# Changing an antibody Fv against BolA-like protein 1

The target is BolA-like protein 1 from the Colletotrichum spaethianum species complex.

Target sequence: MSSATPVEDAIRTKVTAAFSPTTLEIYNDSHLHSHHKAMAGSTSKETHFRLVITSEAFKSKMQSARHRMVYALLREEMAREGGIHALQLKTLTPEEEERQKAKKAAEAQSSEDSA

Starting Fv, with each chain numbered sequentially: VH: QVQLQQSGPGLVKPSGTLSLTCAVSGASITNIVILSWVRQSPGRGLEWIGGIIFGRITNYSPSLKSRVTMSVDQPKNQFSLHLTSVTAADTAVYYCARRYNGKDYWGQGTLVTVSS VL: DIQLTQSPSSLSVSVGDRVTITCRASQAIDFLLAWYQQKPGKAPKLLLYAISNLHSGVPSRFSGSGSGTDFTLTISSLQPEDFATYYCQHRFFEWFFGGGTKVEIK

Backbone model:
């Protein structure tokens, strides 16, 4: 049976298969472009996405290379009519993700101590 | 420690249904997890049968799609394979597998023979 | 359908040899290429994913390279525990395995 969210399902399938991520967050922001409400030119509700992907596969790669890997993976979904129109990426290694969490925790603690 | 334990009959009659279950201990089978069934025979080597991603998104080999279903029993932390209308060509060692964070855990393998 | 053709189908080699195994895809598969090792009576074991990324616990003597349709697994100095059959795999919506390359003792 067809999925109610075929583009999101494709993203989950492809990204999970290719990168084996420890974090995969998919945000469908298509509603923030509400002017497209079922217009004759486009009926898709899956055109604008933000992805947060944490994977060891990004180790030793610059951000541009990581984004290119994701864009290459999702080429079909970005190219087809009614597919992904805008894709924002946050790509991390598990080590980078831990460092970000530690930095945010330290900033929160410092703010509380100053208060 | 993650362990995958397979169960199910090793002998199936032609035109019958091959049914296997994989019980997973020590880890979840939902969320960012790939669950897979793979079989291996002397003439065809390793053949991916299909998989389940996020405990709900199924994807089947095109050559087997009309005869295969897979399912998750989340309360029992198990996933299953059903292959209908079997013939001698379906005789193989069947494996289940779970992948998370680049780590593969495989079941012990089950030889299923299709024979009268 | 994507077909993966491995060569050679078998190798007779000695400990310490450099081993090269190739995998050719019938069409471009980007970075979606993995390598597995399998010993008799055992389940396959993942070695490399996304062409060149070592799976956790895999020794650095294993490496992968390639692009487009042509991919290579290299063992820089074969160890006794490396005698096994090696498979390449394409993972996308559909997963395809190569026919395998048996690496055996000379």
């Amino acid at each position: 049976m067809s999925s109610a969210t075929p583009v999101e399902d494709a993203i989950r399938t492809k990204v999970t298969a290719a990168f084996s991520p420890t974090t995969l967050e998919i945000y469908n922001d298509s509603h923030l472009h509400s002017h497209h409400k079922a217009m004759a030119g486009s009926t898709s509700k899956e055109t604008h996405f933000r992805l947060v992907i944490t994977s060891e596969a990004f180790k030793s790669k610059m951000q541009s290379a990581r984004h290119r890997m994701v864009y290459a993976l999702l080429r079909e979904e970005m190219a087809r009519e009614g597919g992904i129109h805008a894709l924002q990426l946050k790509t991390l290694t598990p080590e980078e993700e831990e460092r970000q969490k530690a930095k945010k925790a330290a900033e929160a603690q410092s703010s509380e101590d100053s208060a | 420690q993650v362990q995958l334990q397979q169960s199910g009959p090793g002998l199936v009659k032609p035109s019958g249904t091959l049914s296997l279950t994989c019980a997973v201990s020590g880890a979840s089978i939902t969320n960012i997890v790939i669950l897979s069934w793979v079989r291996q025979s002397p003439g065809r080597g390793l053949e991916w049968i299909g998989g389940i991603i996020f405990g709900r998104i199924t994807n089947y080999s095109p050559s087997l799609k009309s005869r295969v279903t897979m399912s998750v029993d989340q309360p029992k932390n198990q996933f299953s394979l059903h292959l209908t209308s079997v013939t001698a060509a379906d005789t193989a060692v069947y494996y289940c597998a779970r992948r998370y964070n680049g780590k593969d855990y495989w079941g012990q393998g089950t030889l299923v023979t299709v024979s009268s | 359908d994507i077909q993966l053709t491995q060569s050679p189908s078998s190798l007779s080699v000695s400990v310490g040899d450099r081993v090269t195994i190739t995998c050719r895809a019938s069409q471009a598969i980007d970075f979606l290429l993995a390598w597995y090792q399998q010993k008799p009576g055992k389940a396959p074991k993942l070695l490399l994913y996304a062409i060149s990324n070592l799976h956790s616990g895999v020794p650095s003597r294993f490496s992968g390279s390639g692009s487009g349709t042509d991919f290579t697994l290299t063992i820089s100095s074969l160890q006794p525990e490396d005698f096994a059959t090696y498979y390449c795999q394409h993972r996308f919506f559909e997963w395809f395995f190569g026919g395998g390359t048996k690496v055996e003792i000379k």

All structures here are computed rather than measured, so every effect on binding is a prediction.

## 1. Heavy I53E

The binder bearing heavy I53E is predicted to hold the target far less well than the template, which for now is the starting design. In CDR-H2, I53 rests against T13 and T16 on a target helix. With glutamate, no reliable pose emerges. A carboxylate is probably too costly to bury where isoleucine covers two threonines.

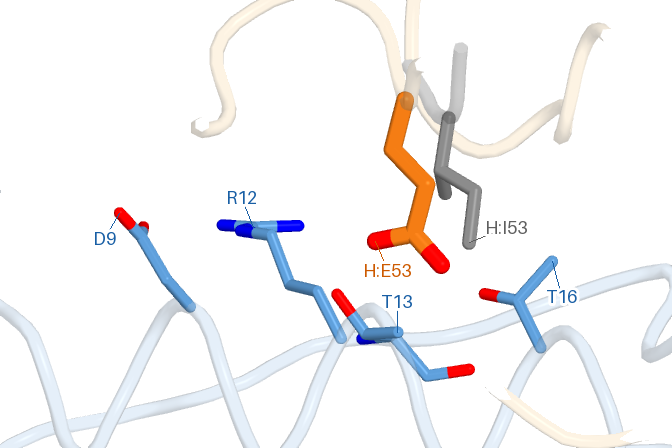
Heavy I53E laid onto the template's pose near target D9, R12, T13 and T16, with the old side chain gray, the new one orange and target residues blue. Only one of the repeated predictions is pictured each time, with dashes for its possible hydrogen bonds; the description keeps to bonds found in a majority of the models.

## 2. Heavy Y100F

With heavy Y100F, predicted binding holds steady, and the template stays. Either ring at this CDR-H3 position lies against T22 on a target strand, so the hydroxyl appears dispensable.

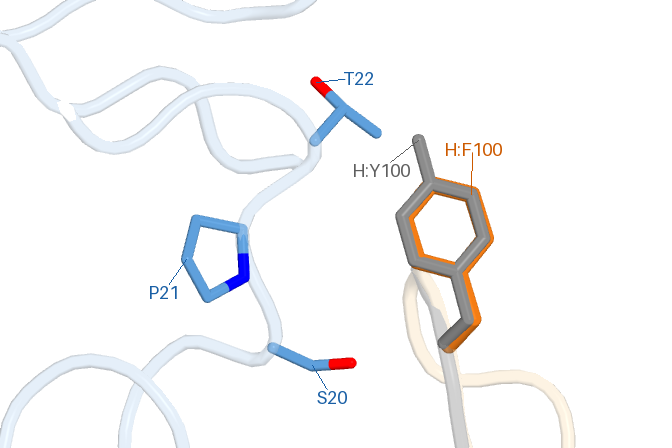
Heavy Y100F beside target S20, P21 and T22.

## 3. Light F93D

Light F93D is expected to make the binder far inferior to the template. F93, in CDR-L3, covers target T13 and K14, whereas the aspartate variant cannot be placed with confidence. A nearby lysine might seem to invite an acid, but the ring probably uses that lysine's hydrocarbon stem, which a short, charged side chain covers poorly.

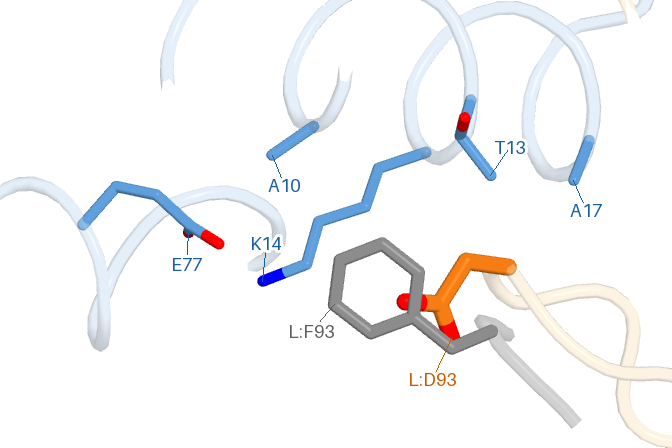
Light F93D laid onto the template's pose near target A10, T13, K14, A17 and E77.

## 4. Heavy I32L

Heavy I32L strengthens predicted binding and becomes the template. Isoleucine at this CDR-H1 position meets target P21 and T23, and leucine adds T22 and L24. Branching farther from the backbone seems to fit this strand better.

Elsewhere, heavy F54 reaches target T13, heavy N101 gains a main-chain hydrogen bond with target S20, and light Y49 meets target E56. Heavy R56 also no longer sits near the like charge of target R12.

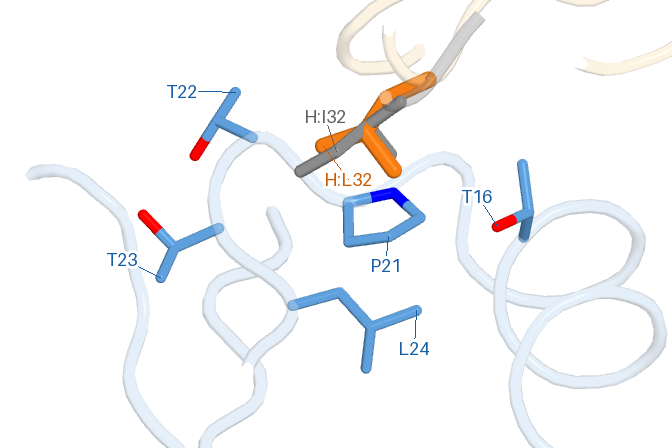
Heavy I32L among target T16, P21, T22, T23 and L24.

## 5. Heavy R99K

Set against the new template, the heavy R99K variant has weaker predicted binding. From CDR-H3, R99 hydrogen-bonds to the backbone of target A17, while lysine here only grazes target S20. Heavy L32 also loses target T23, and light N53 loses its bond to the backbone of target E56. Arginine's broad guanidinium may fit the end of this helix better than lysine's single amine.

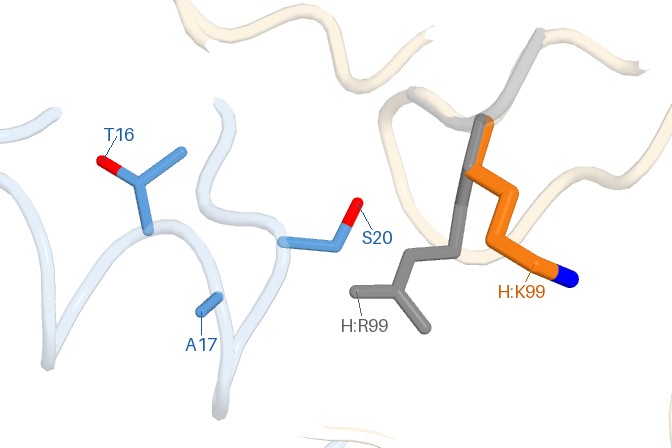
Heavy R99K near target T16, A17 and S20.

## 6. Heavy Y100P

The binder bearing heavy Y100P is modelled as gripping the target far more weakly than the template. Proline gives up the contact with target T22 and merely brushes S20. Its neighbors, heavy N101 and G102, each lose a hydrogen bond to that serine, and new contacts from light Y49 and N53 around target E56 and A57 do not compensate. Since phenylalanine is tolerated, the likely causes are the missing aromatic ring and proline's constraint on the loop.

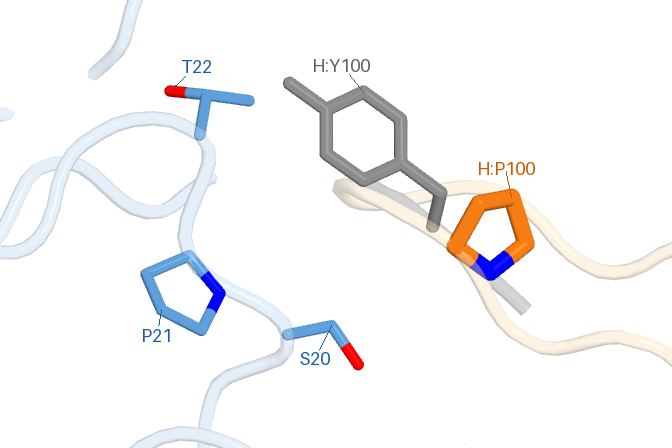
Heavy Y100P beside target S20, P21 and T22.

## 7. Heavy R56V

With heavy R56V, predicted binding deteriorates sharply from the template's. This CDR-H2 arginine forms a salt bridge with target D9 in the starting design but has no lasting contact in the current template. Even so, valine leaves the complex without a dependable pose. The template's contacts do not explain this.

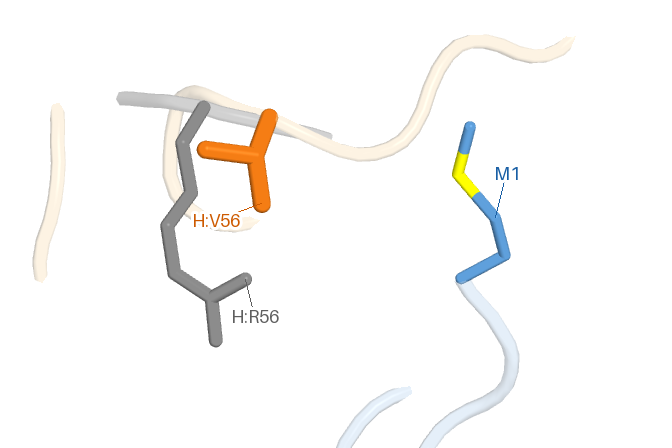
Heavy R56V with target M1.

## 8. Light F31M

Light F31M is expected to leave the binder well below the template. The CDR-L1 phenylalanine sits on a hydrophobic patch of target A18, F19 and M69, and methionine keeps only M69. Other contacts go too: heavy F54 with target T13, light N53 with target E56, and light F92 with target A17. The patch seems to need a broad, rigid ring more than hydrophobicity alone.

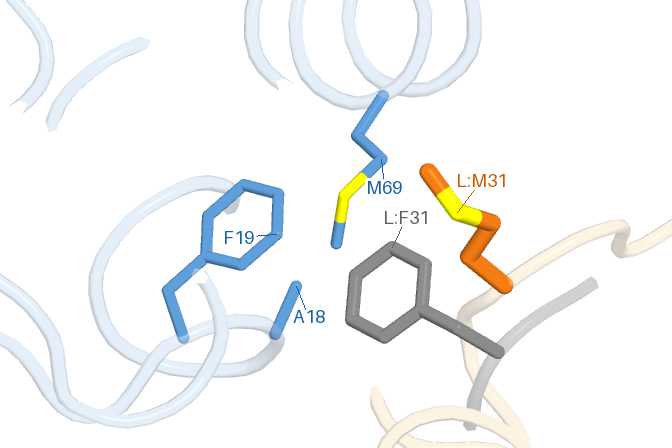
Light F31M against target A18, F19 and M69.

## 9. Heavy F54K

Heavy F54K weakens predicted binding relative to the template. F54, in CDR-H2, lies across target R12, T13 and T16, but lysine finds no stable partner. Heavy R56 again comes close to target R12, and heavy N101 loses its main-chain bond with target S20. Trading nonpolar cover for a positive charge beside a target arginine is a plausible cause.

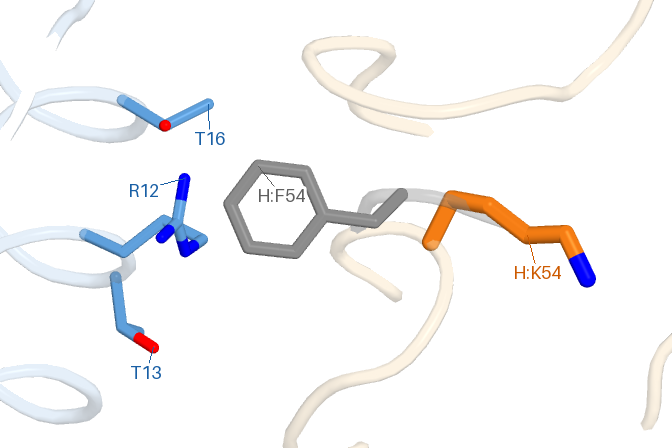
Heavy F54K near target R12, T13 and T16.

## 10. Light F92Y

The light F92Y variant proves superior in predicted binding and replaces the template. Both rings at this CDR-L3 position contact target K14, A17, A18 and L73. Heavy I53 picks up target T13, while heavy L32, heavy I34 and light F93 lose target T23, T16 and K14, respectively. The hydroxyl makes no evident hydrogen bond, so the contacts leave the gain unexplained.

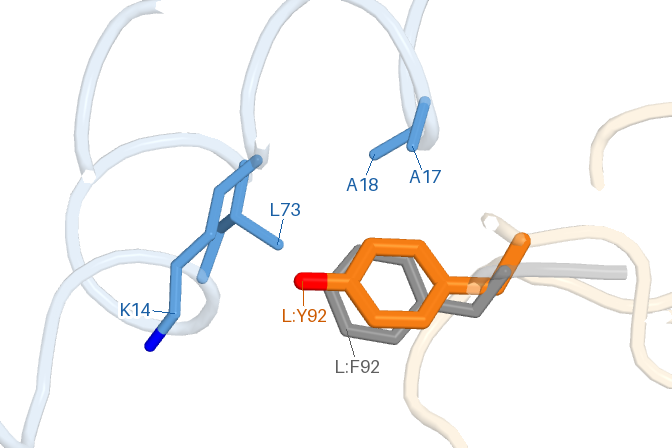
Light F92Y among target K14, A17, A18 and L73.

## 11. Heavy N31G/light D30E

The binder bearing heavy N31G/light D30E is predicted to hold the target better than the template, and both changes carry forward. Heavy position 31, in CDR-H1, has no persistent contact as either residue. In CDR-L1, light D30 forms a salt bridge with target R75, whereas glutamate only skims target A72. Heavy L32 regains target T23. Glycine may let that neighboring leucine settle, but neither change is tested alone, so the credit cannot be assigned.

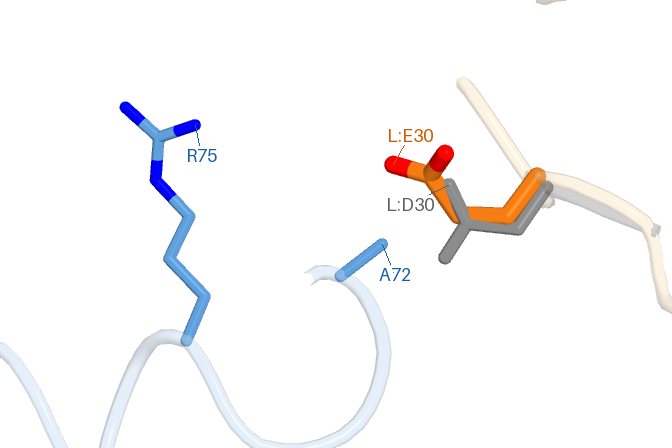
Light D30E near target A72 and R75.

## 12. Heavy N59K

With heavy N59K, computed binding stays level, and the template is retained. Neither asparagine nor lysine at this CDR-H2 position engages the target consistently, which probably explains why the added charge matters little.

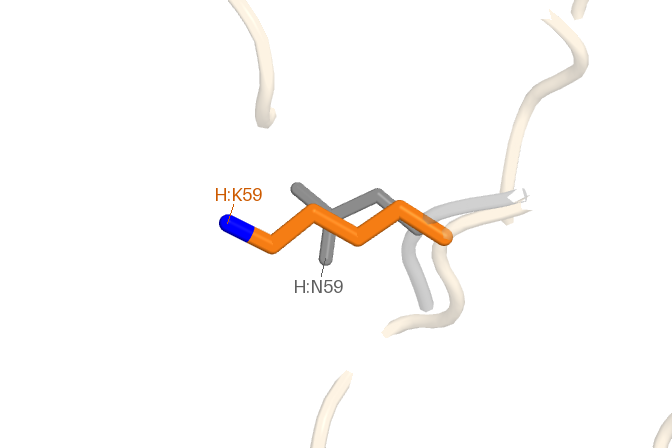
Heavy N59K, with no target residue close enough to draw.

## 13. Heavy F54L/K103A

Heavy F54L/K103A is expected to put the binder on par with the template, and it is not adopted. Leucine keeps target R12 and T16 but lets go of T13, while heavy I53 gains target A17. Heavy position 103, in CDR-H3, has no steady partner before or after. Taken with the lysine result at heavy 54, this suggests that nonpolar bulk matters more there than aromaticity, although the second change clouds the comparison.

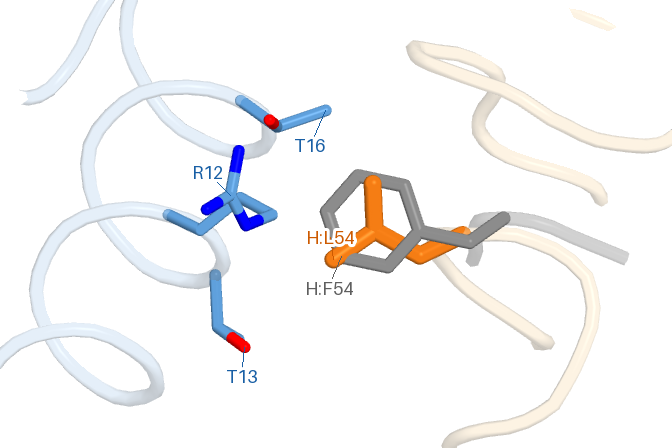
Heavy F54L against target R12, T13 and T16.

## 14. Heavy R99K/light S52D

Heavy R99K/light S52D lowers predicted binding relative to the template. This time lysine keeps the hydrogen bond to the backbone of target A17, but it lacks arginine's contact with target S20. In CDR-L2, aspartate replaces a serine with no regular partner and forms a salt bridge with target K61.

Both variants carrying heavy K99 fall short, one with the A17 bond and one without, so arginine probably contributes shape as well as that bond. The effect of light S52D alone is unknown.

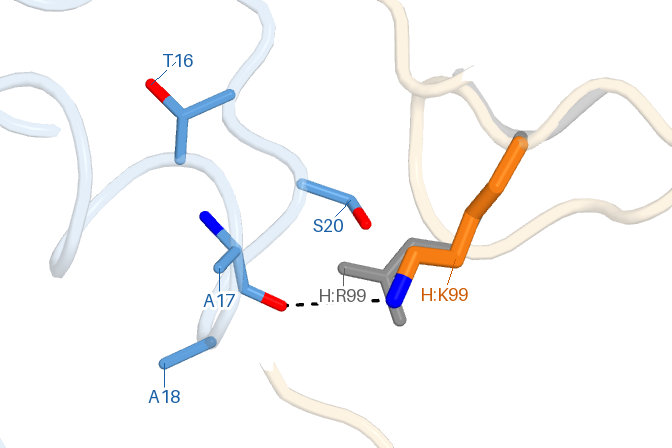
Heavy R99K near target T16, A17, A18 and S20.

## 15. Heavy N59K/light R91N

The heavy N59K/light R91N variant is about equal to the template in predicted binding, so neither change is kept. Heavy K59 again has no lasting contact. In CDR-L3, light R91 just grazes target A17, and asparagine grazes A17 and A18. Light N53 gains a hydrogen bond to the backbone of target E56 without evident benefit. Both changed positions seem peripheral.

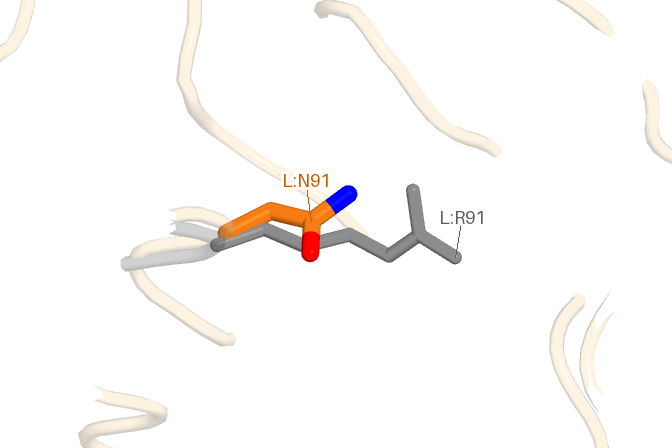
Light R91N, with no target residue close enough to draw.

## The final design and what the target wants

The best design carries heavy N31G/I32L and light D30E/F92Y. It has a confidently modelled interface and is predicted to bind far better than the starting Fv.

Final sequence: VH: QVQLQQSGPGLVKPSGTLSLTCAVSGASITGLVILSWVRQSPGRGLEWIGGIIFGRITNYSPSLKSRVTMSVDQPKNQFSLHLTSVTAADTAVYYCARRYNGKDYWGQGTLVTVSS VL: DIQLTQSPSSLSVSVGDRVTITCRASQAIEFLLAWYQQKPGKAPKLLLYAISNLHSGVPSRFSGSGSGTDFTLTISSLQPEDFATYYCQHRYFEWFFGGGTKVEIK

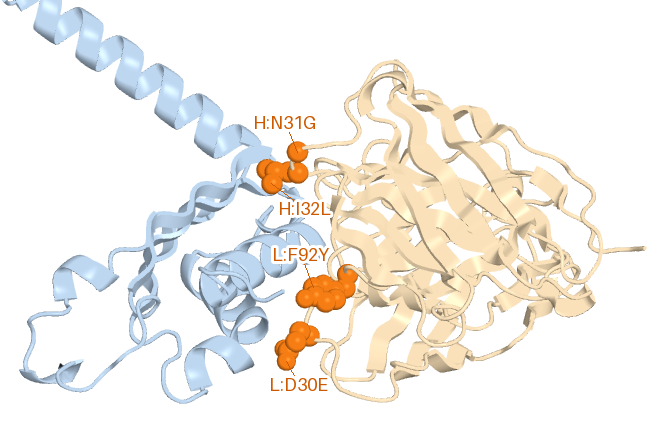
The whole final complex, with the target pale blue, the binder pale orange and side chains that differ from the start as orange spheres.

The predictions favor nonpolar cover along the target helix from R12 to F19. That means isoleucine at heavy 53, phenylalanine or perhaps leucine at heavy 54, and aromatic rings at light 31, 92 and 93, with tyrosine preferred at 92. On the adjoining target strand, they favor leucine at heavy 32 and either tyrosine or phenylalanine at heavy 100.

Between helix and strand, the favored arrangement has heavy R99 bonding to the backbone of target A17, and heavy N101 and G102 bonding to target S20. Heavy G31 and light E30 are supported only as a pair, while heavy 59 and 103 and light 91 appear tolerant of the changes tried.

The models argue against acids at heavy 53 or light 93, lysine at heavy 54 or 99, proline at heavy 100, methionine at light 31 and valine at heavy 56. Salt bridges are a poor guide here, since one variant loses a bridge and improves in predicted binding, while another gains one and declines.